# Editing an antibody against an MbtH-like protein

A tryptophan on a β-strand, accompanied by two more in loops, is the landmark of this site on a bacterial MbtH-like domain-containing protein. The binder is an antibody Fv. All structures and binding effects here are computed rather than measured, so they may be mistaken.

Target: MDENTRYQVLRNDEDQYSLWPADVDVPAGWQAVGKEGTEAECSAYVDEVWTDMRPRSLRERMENAEA

Starting design: VH: QVQLQQSGAELARPGASVKLSCKASGYSITVALIQWLKQRPGQGLEWIGAIRLSSGKLKFTQKFKDKATLTADKSSTTAYMQLSSLASEDSAVYYCARHTYSFHSIDYWGQGTTLTVSS VL: QAVVTQESALTTSPGETVTLTCRSSTGAITTSSFLNWVQEKPDHLFTGLIGGFFIRTPGVPARFSGSLIGDKAALIITGAQTEDEAIYFCALLLSNHDVFGGGTKLTVL

Computed backbone of the complex, before any changes:
Amino acid sequence: MDENTRYQVLRNDEDQYSLWPADVDVPAGWQAVGKEGTEAECSAYVDEVWTDMRPRSLRERMENAEA
Amino acid sequence: QVQLQQSGAELARPGASVKLSCKASGYSITVALIQWLKQRPGQGLEWIGAIRLSSGKLKFTQKFKDKATLTADKSSTTAYMQLSSLASEDSAVYYCARHTYSFHSIDYWGQGTTLTVSS
Amino acid sequence: QAVVTQESALTTSPGETVTLTCRSSTGAITTSSFLNWVQEKPDHLFTGLIGGFFIRTPGVPARFSGSLIGDKAALIITGAQTEDEAIYFCALLLSNHDVFGGGTKLTVL
Repeated sequence: MDENTRYQVLRNDEDQYSLWPADVDVPAGWQAVGKEGTEAECSAYVDEVWTDMRPRSLRERMENAEA
Repeated sequence: QVQLQQSGAELARPGASVKLSCKASGYSITVALIQWLKQRPGQGLEWIGAIRLSSGKLKFTQKFKDKATLTADKSSTTAYMQLSSLASEDSAVYYCARHTYSFHSIDYWGQGTTLTVSS
Repeated sequence: QAVVTQESALTTSPGETVTLTCRSSTGAITTSSFLNWVQEKPDHLFTGLIGGFFIRTPGVPARFSGSLIGDKAALIITGAQTEDEAIYFCALLLSNHDVFGGGTKLTVL
């Protein structure tokens, strides 16, 4: 993995995050969030923004079952 | 080449503590987490927690949050896991493994550290 | 509480195609799932094989591939070799951490 490879941050419809090479087409089901940088910069960003890693649909089912 | 080198086997008494280590090399420590897993004989793998060596950022499961303490030494690129109040159920092989947000891969694993808690 | 289920054992022969499966108690595994396949060989030798987006770890032979079959994930070994005899785990990101299956022991005879 080249340390100088540019990455972007993606989010899916389940509010989960991944890094993706900045110059590769975004896969279906994912959207860019507008953060780009080195792998390290993007990884640190994801550490900060992604605090509940459960898929959103599963999280909502669990919360509804508790209600 | 990415390598995770774990510390050697441990023999401990009930009630004691042990500190396991995992030295990472061959990659930039800013890009990945080191996660820790437990495997008992005949059992699957249990996720314990993770640490980013560069920042010390931590994650734990509820089950292990009072059993395991994760720390890092950035200058030696070494992750540590201290297990406290040891009991027979803590006897297991413990692994460290690298996890990246690039494709969410659990790609490189340490060789495992066997802990035996003898009563 | 999420459970990941795998076949306990499978047997194949050199040159055959074998499929290992992985199922989640929380619902169908989809292209939005974060799935890993990991190989354990004797003496606790663990190697990551397939990560998210079905991306092979560099150095993993091309005979290993990941896919979806219905609501399950699959590891497909096309042209199995004797050195592929191992235990294979799948892991899914379900509970704010990876949840591992019990592993499938693959025998190659």

Numbering is sequential along each chain. Antibody residues are labelled VH or VL, and unlabelled residues belong to the target. Each mutant is compared with the baseline, the best design so far.

## VH p.His104Asn

This edit is predicted to diminish binding. In CDR-H3, VH His104 hydrogen-bonds to the Tyr17 backbone and rests against Ser18 and Trp50. Asparagine keeps the hydrogen bond but loses both packing contacts, and VL Leu93 lets go of Met53. The ring probably contributes surface that an amide cannot replace.

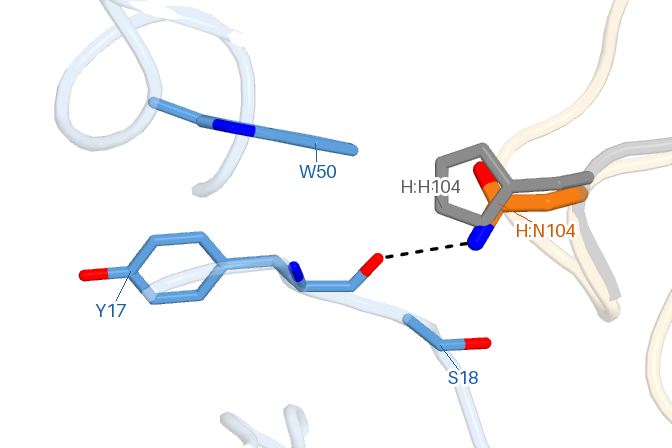
VH p.His104Asn near Tyr17, Ser18 and Trp50, with the old side chain gray, the new one orange and target residues blue. Each close-up shows one of several predicted models, with close polar atoms joined by dashes; the text counts only contacts that most of the models share.

## VL p.Ser95Ala

The score is essentially unchanged by this edit. Serine and alanine both just graze Arg54 from CDR-L3, so the hydroxyl seems dispensable. The baseline stays.

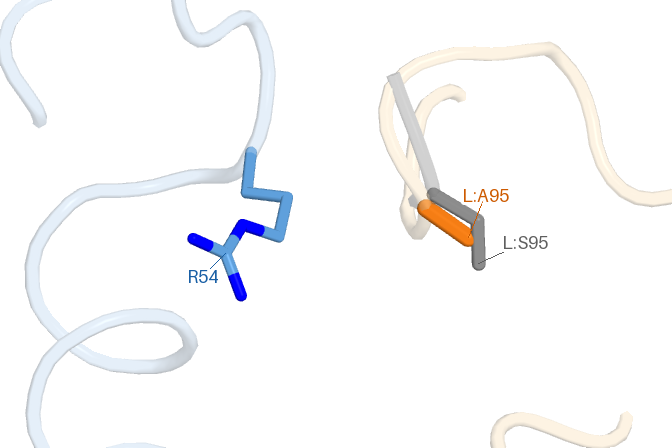
VL p.Ser95Ala beside Arg54.

## VH p.Tyr101Ala

This mutant is far inferior by the score. The backbone of VH Tyr101 hydrogen-bonds with Ser18 and Leu19 on the strand, while the residue also lies against helical Ser43 and Val46 and hydrogen-bonds to Asp47. With alanine, the complex cannot be modelled reliably. Alanine has the same backbone groups, which suggests that the long aromatic side chain anchors CDR-H3.

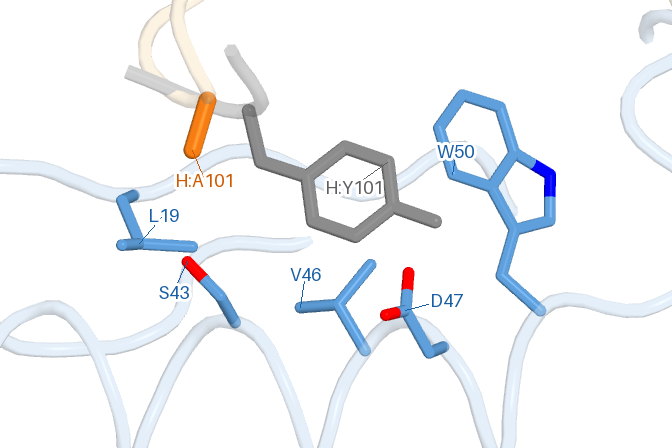
VH p.Tyr101Ala with Leu19, Ser43, Val46, Asp47 and Trp50.

## VH p.Ser28Tyr/VH p.Tyr101Asn/VL p.Phe53Tyr/VL p.Leu93Asp

Together these edits are predicted to diminish binding greatly, and no trustworthy complex emerges. In the baseline, VH Ser28 has no lasting contact, VL Phe53 meets Ser18, Trp20 and Trp30, and VL Leu93 meets Trp50 and Met53. Losing VH Tyr101 could suffice, although a charge in place of VL Leu93 may also suit its nonpolar neighbours poorly.

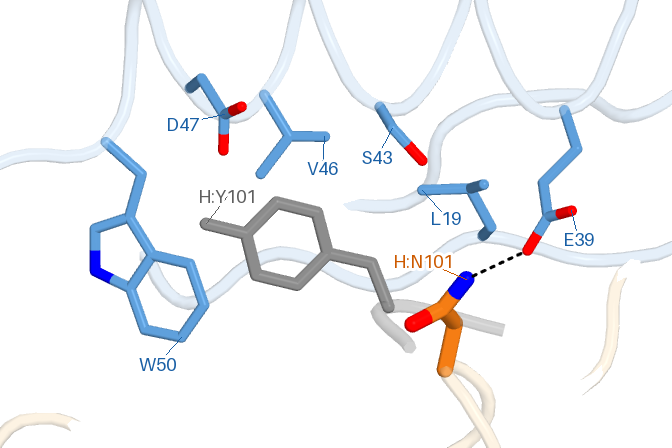
VH p.Tyr101Asn with Leu19, Glu39, Ser43, Val46, Asp47 and Trp50.

## VL p.Phe53Met

By the score, this mutant is inferior. The CDR-L2 phenylalanine lies against Ser18, Trp20 and Trp30, whereas the flexible methionine holds no stable contact. VL Phe34 also loses Trp50. In this baseline, the aromatic packing appears useful.

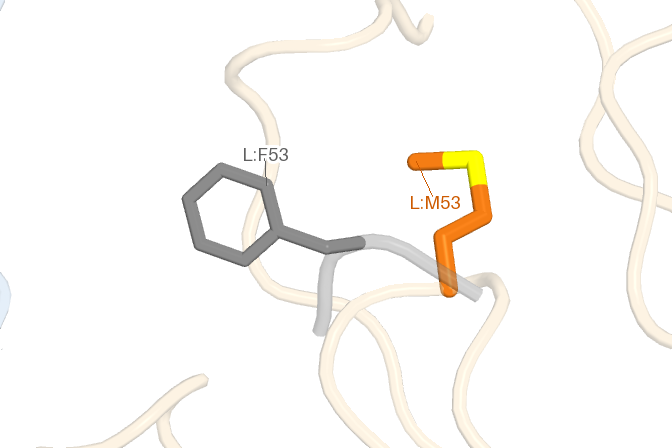
VL p.Phe53Met, with the old binder laid onto the new pose and no target residue close enough to draw.

## VH p.Arg52Gly

Glycine here is predicted to diminish binding. It removes the salt bridge from CDR-H2 to Asp47 and offers no contact in return. VH Ser102 gains Leu19, but VL Phe53 loses Ser18 and Trp20, and VL Leu93 loses Met53. The charge pair may help position the whole Fv.

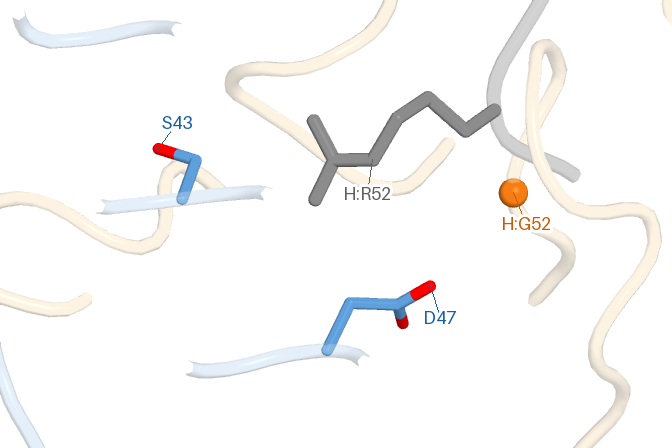
VH p.Arg52Gly near Ser43 and Asp47.

## VH p.Ser28Arg/VH p.Tyr101Thr/VL p.Phe53Met/VL p.Leu94Gln

The combination is far inferior by the score, and its placement on the target is uncertain. Beforehand, VH Ser28 has no steady partner and VL Leu94 only brushes Arg54, Pro55 and Leu58. The likelier causes are the lost rings of VH Tyr101 and VL Phe53, each costly to remove alone, but this mutant cannot separate them.

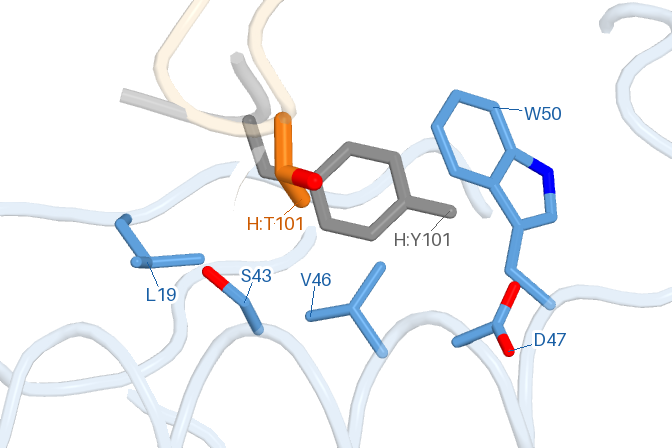
VH p.Tyr101Thr with Leu19, Ser43, Val46, Asp47 and Trp50.

## VH p.Phe103Tyr

This edit is predicted to boost binding and enters the baseline. Phenylalanine contacts only Trp20. Tyrosine also reaches Tyr7 and Pro21 and forms a backbone-to-backbone hydrogen bond with Leu19, though VL Phe34 loses Trp50. The added hydroxyl shows no hydrogen bond of its own, so the benefit probably comes from better seating of CDR-H3 along the strand.

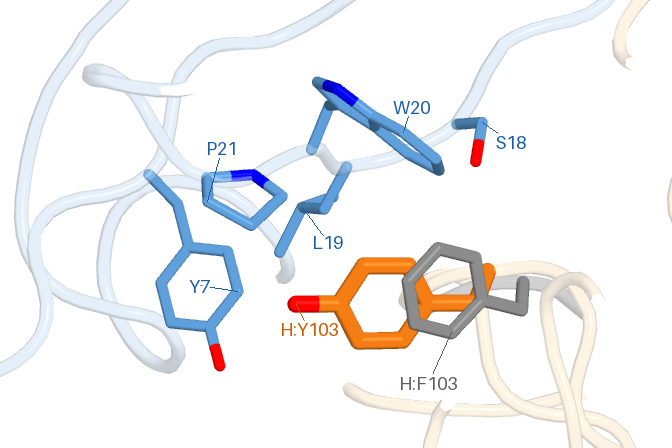
VH p.Phe103Tyr with Tyr7, Ser18, Leu19, Trp20 and Pro21.

## VL p.Phe34Ile

Superior by the score, this mutant becomes the baseline. The CDR-L1 phenylalanine has been touching Ser18, Trp20 and Trp30, while isoleucine touches Gln16 and Trp30. The backbones of VL Thr31 and VL Ser32 gain hydrogen bonds to Trp30 and Asn12 respectively, and VH Ser102 reaches Tyr7. A smaller hydrophobic side chain may let the loop settle closer.

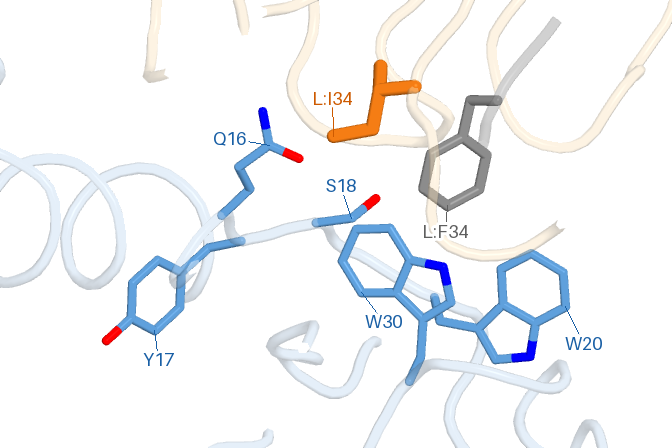
VL p.Phe34Ile with Gln16, Tyr17, Ser18, Trp20 and Trp30.

## VL p.Asn96Ile

Predicted binding holds level, and the baseline is kept. Both side chains lean on Met53 from CDR-L3, so this contact apparently accepts either a polar or a nonpolar residue of similar size.

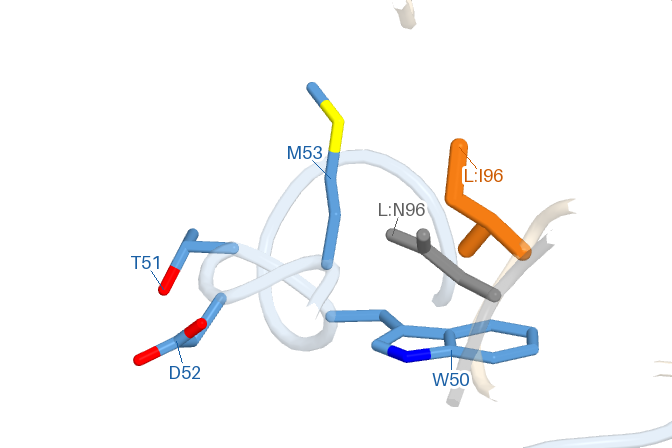
VL p.Asn96Ile near Trp50, Thr51, Asp52 and Met53.

## VL p.Phe53Met

On the present baseline, this edit is predicted to boost binding and is carried forward. Phenylalanine contacts Ser18, Trp20, Pro27 and Trp30, and methionine again finds no steady partner. This time, however, VH Arg52 gains a hydrogen bond to Ser43, and VH Tyr103 recovers its backbone bond with Leu19.

The local contacts do not explain the reversal. With VH Tyr103 and VL Ile34 now present, removing the ring may allow the heavy chain a better fit.

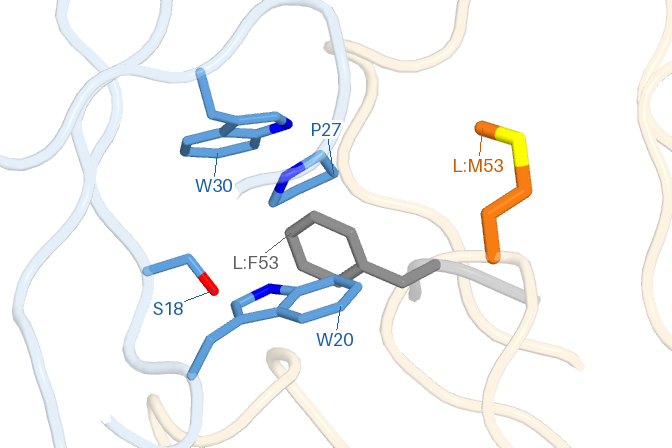
VL p.Phe53Met with Ser18, Trp20, Pro27 and Trp30.

## VH p.Leu33Trp/VH p.Ser102Leu/VL p.Asn96Ile/VL p.His97Tyr

This set is superior by the score, and all four edits join the baseline. VH Trp33 reaches Met53 from CDR-H1, where leucine had no stable contact. VH Leu102 keeps the serine's contact with Tyr7, trades its hydrogen bond to Glu39 for packing, and adds Leu19. VL Ile96 stays against Met53 and Arg54 but gives up the hydrogen bonds that asparagine makes to their backbones in the preceding baseline. VL position 97 has no steady partner before or after.

Elsewhere, VH Val31 loses Ala40, and hydrogen bonds vanish from VH Arg52 to Ser43 and from VH Lys57 to the Asp47 backbone. Added hydrophobic contact plausibly outweighs these losses, but no single edit can take the credit.

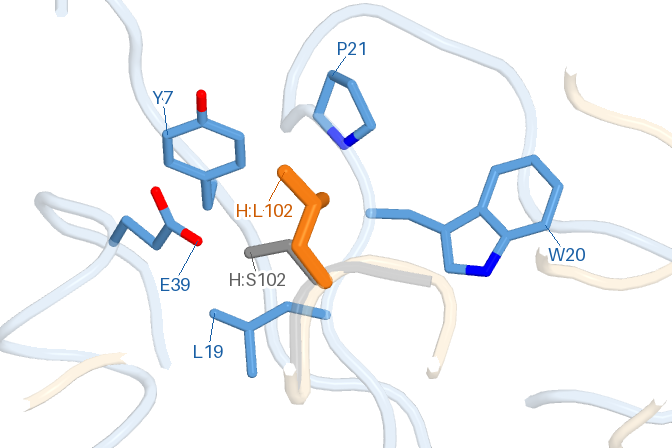
VH p.Ser102Leu with Tyr7, Leu19, Trp20, Pro21 and Glu39.

## VH p.Lys57Asp

Reversing this charge leaves predicted binding about the same, so lysine stays. It forms a salt bridge with Glu48 in the starting design, but by now only skims Trp50 and Thr51. Aspartate has no lasting contact, and there is seemingly little left to lose.

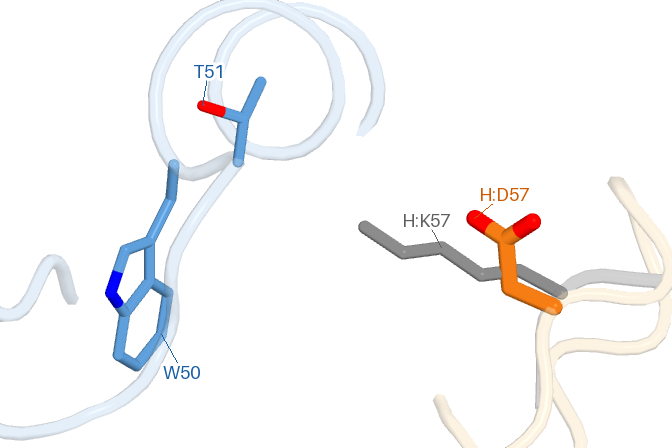
VH p.Lys57Asp near Trp50 and Thr51.

## VL p.Gly52Gln

The mutant roughly ties with the baseline by the score and is not adopted. Glycine hardly reaches Trp20, whereas glutamine hydrogen-bonds to Ser18 and Trp20 and lies against Trp20 and Trp30. VL Ser32 swaps packing against Gly29 for a hydrogen bond to its backbone. The extra contacts leave the tie unexplained, though stripping water from an amide may offset them.

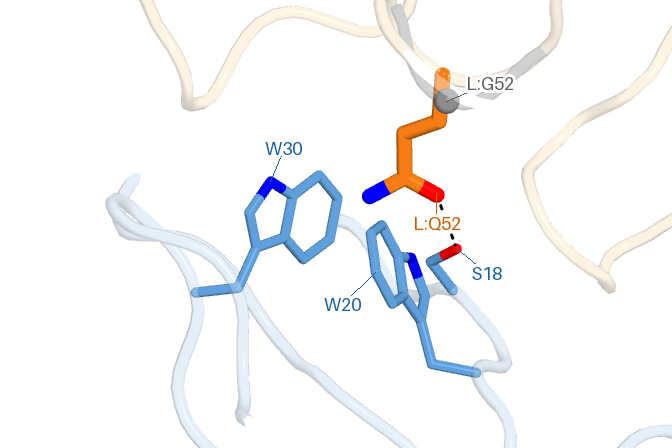
VL p.Gly52Gln with Ser18, Trp20 and Trp30.

## VL p.Thr31Met

No clear change in binding is predicted, and threonine remains. Methionine drops the hydrogen bond to the Ala28 backbone but keeps both the packing against Ala28 and the bond from its own backbone to Trp30. Those shared contacts probably matter more than the hydroxyl.

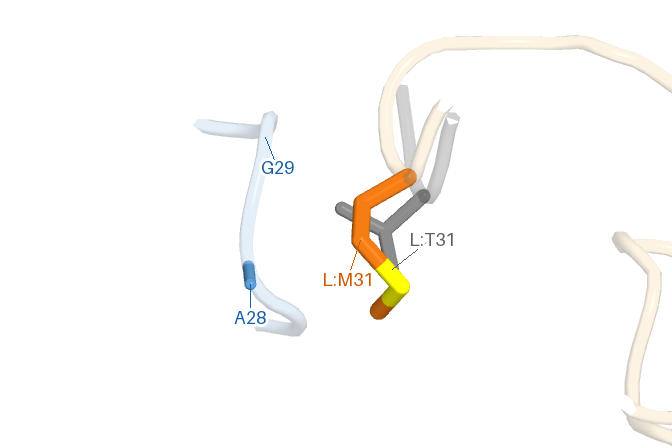
VL p.Thr31Met beside Ala28 and Gly29.

## VL p.Ser95Gly

This edit is neutral by the score and is left out. Serine faintly contacts Met53, Pro55 and Leu58, and glycine does likewise while also brushing Gln16. As with alanine, the side chain seems to matter little.

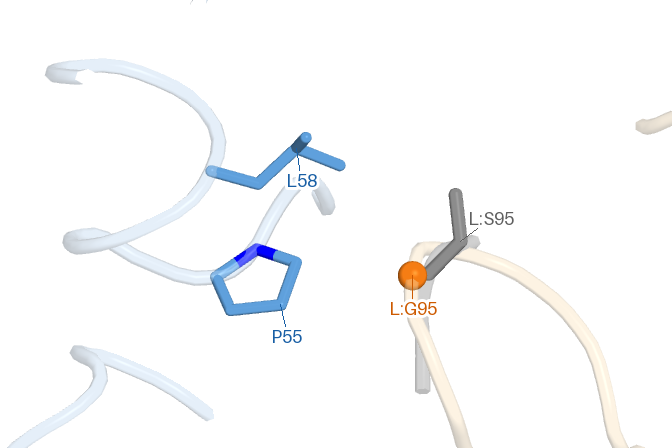
VL p.Ser95Gly near Pro55 and Leu58.

## The resulting design

The best design carries VH p.Leu33Trp/p.Ser102Leu/p.Phe103Tyr and VL p.Phe34Ile/p.Phe53Met/p.Asn96Ile/p.His97Tyr. It is far superior to the start by the score, and its interface is modelled with confidence.

Final design: VH: QVQLQQSGAELARPGASVKLSCKASGYSITVAWIQWLKQRPGQGLEWIGAIRLSSGKLKFTQKFKDKATLTADKSSTTAYMQLSSLASEDSAVYYCARHTYLYHSIDYWGQGTTLTVSS VL: QAVVTQESALTTSPGETVTLTCRSSTGAITTSSILNWVQEKPDHLFTGLIGGMFIRTPGVPARFSGSLIGDKAALIITGAQTEDEAIYFCALLLSIYDVFGGGTKLTVL

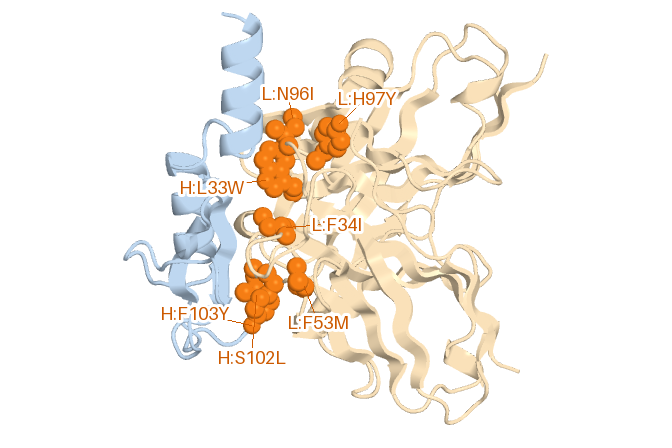
The whole final complex, with the target pale blue, the binder pale orange and side chains that differ from the start as orange spheres.

## What this target wants

The predictions favor a CDR-H3 that hydrogen-bonds along the strand from Tyr17 to Leu19 and covers the surrounding surface with rings. VH 101 needs tyrosine among the residues tried, reaching Val46, Trp50 and Asp47. Tyrosine is preferred at VH 103, against Trp20 and Pro21, and histidine at VH 104, against Trp50. VH Arg52 supplies a positive charge for Asp47.

Around that core, they favor compact, hydrophobic VL Ile34 beside Trp30, with neighbouring CDR-L1 backbone groups bonded to the target. Hydrophobic VH Trp33, VH Leu102 and VL Ile96 are supported only as part of a combination. Methionine at VL 53 is favored only once VH Tyr103 and VL Ile34 are present.

The predictions argue against shrinking VH Tyr101, VH His104 or VH Arg52. They show little to gain from the edits tried at VH 57 or VL 31, 52 and 95, even when those add contacts.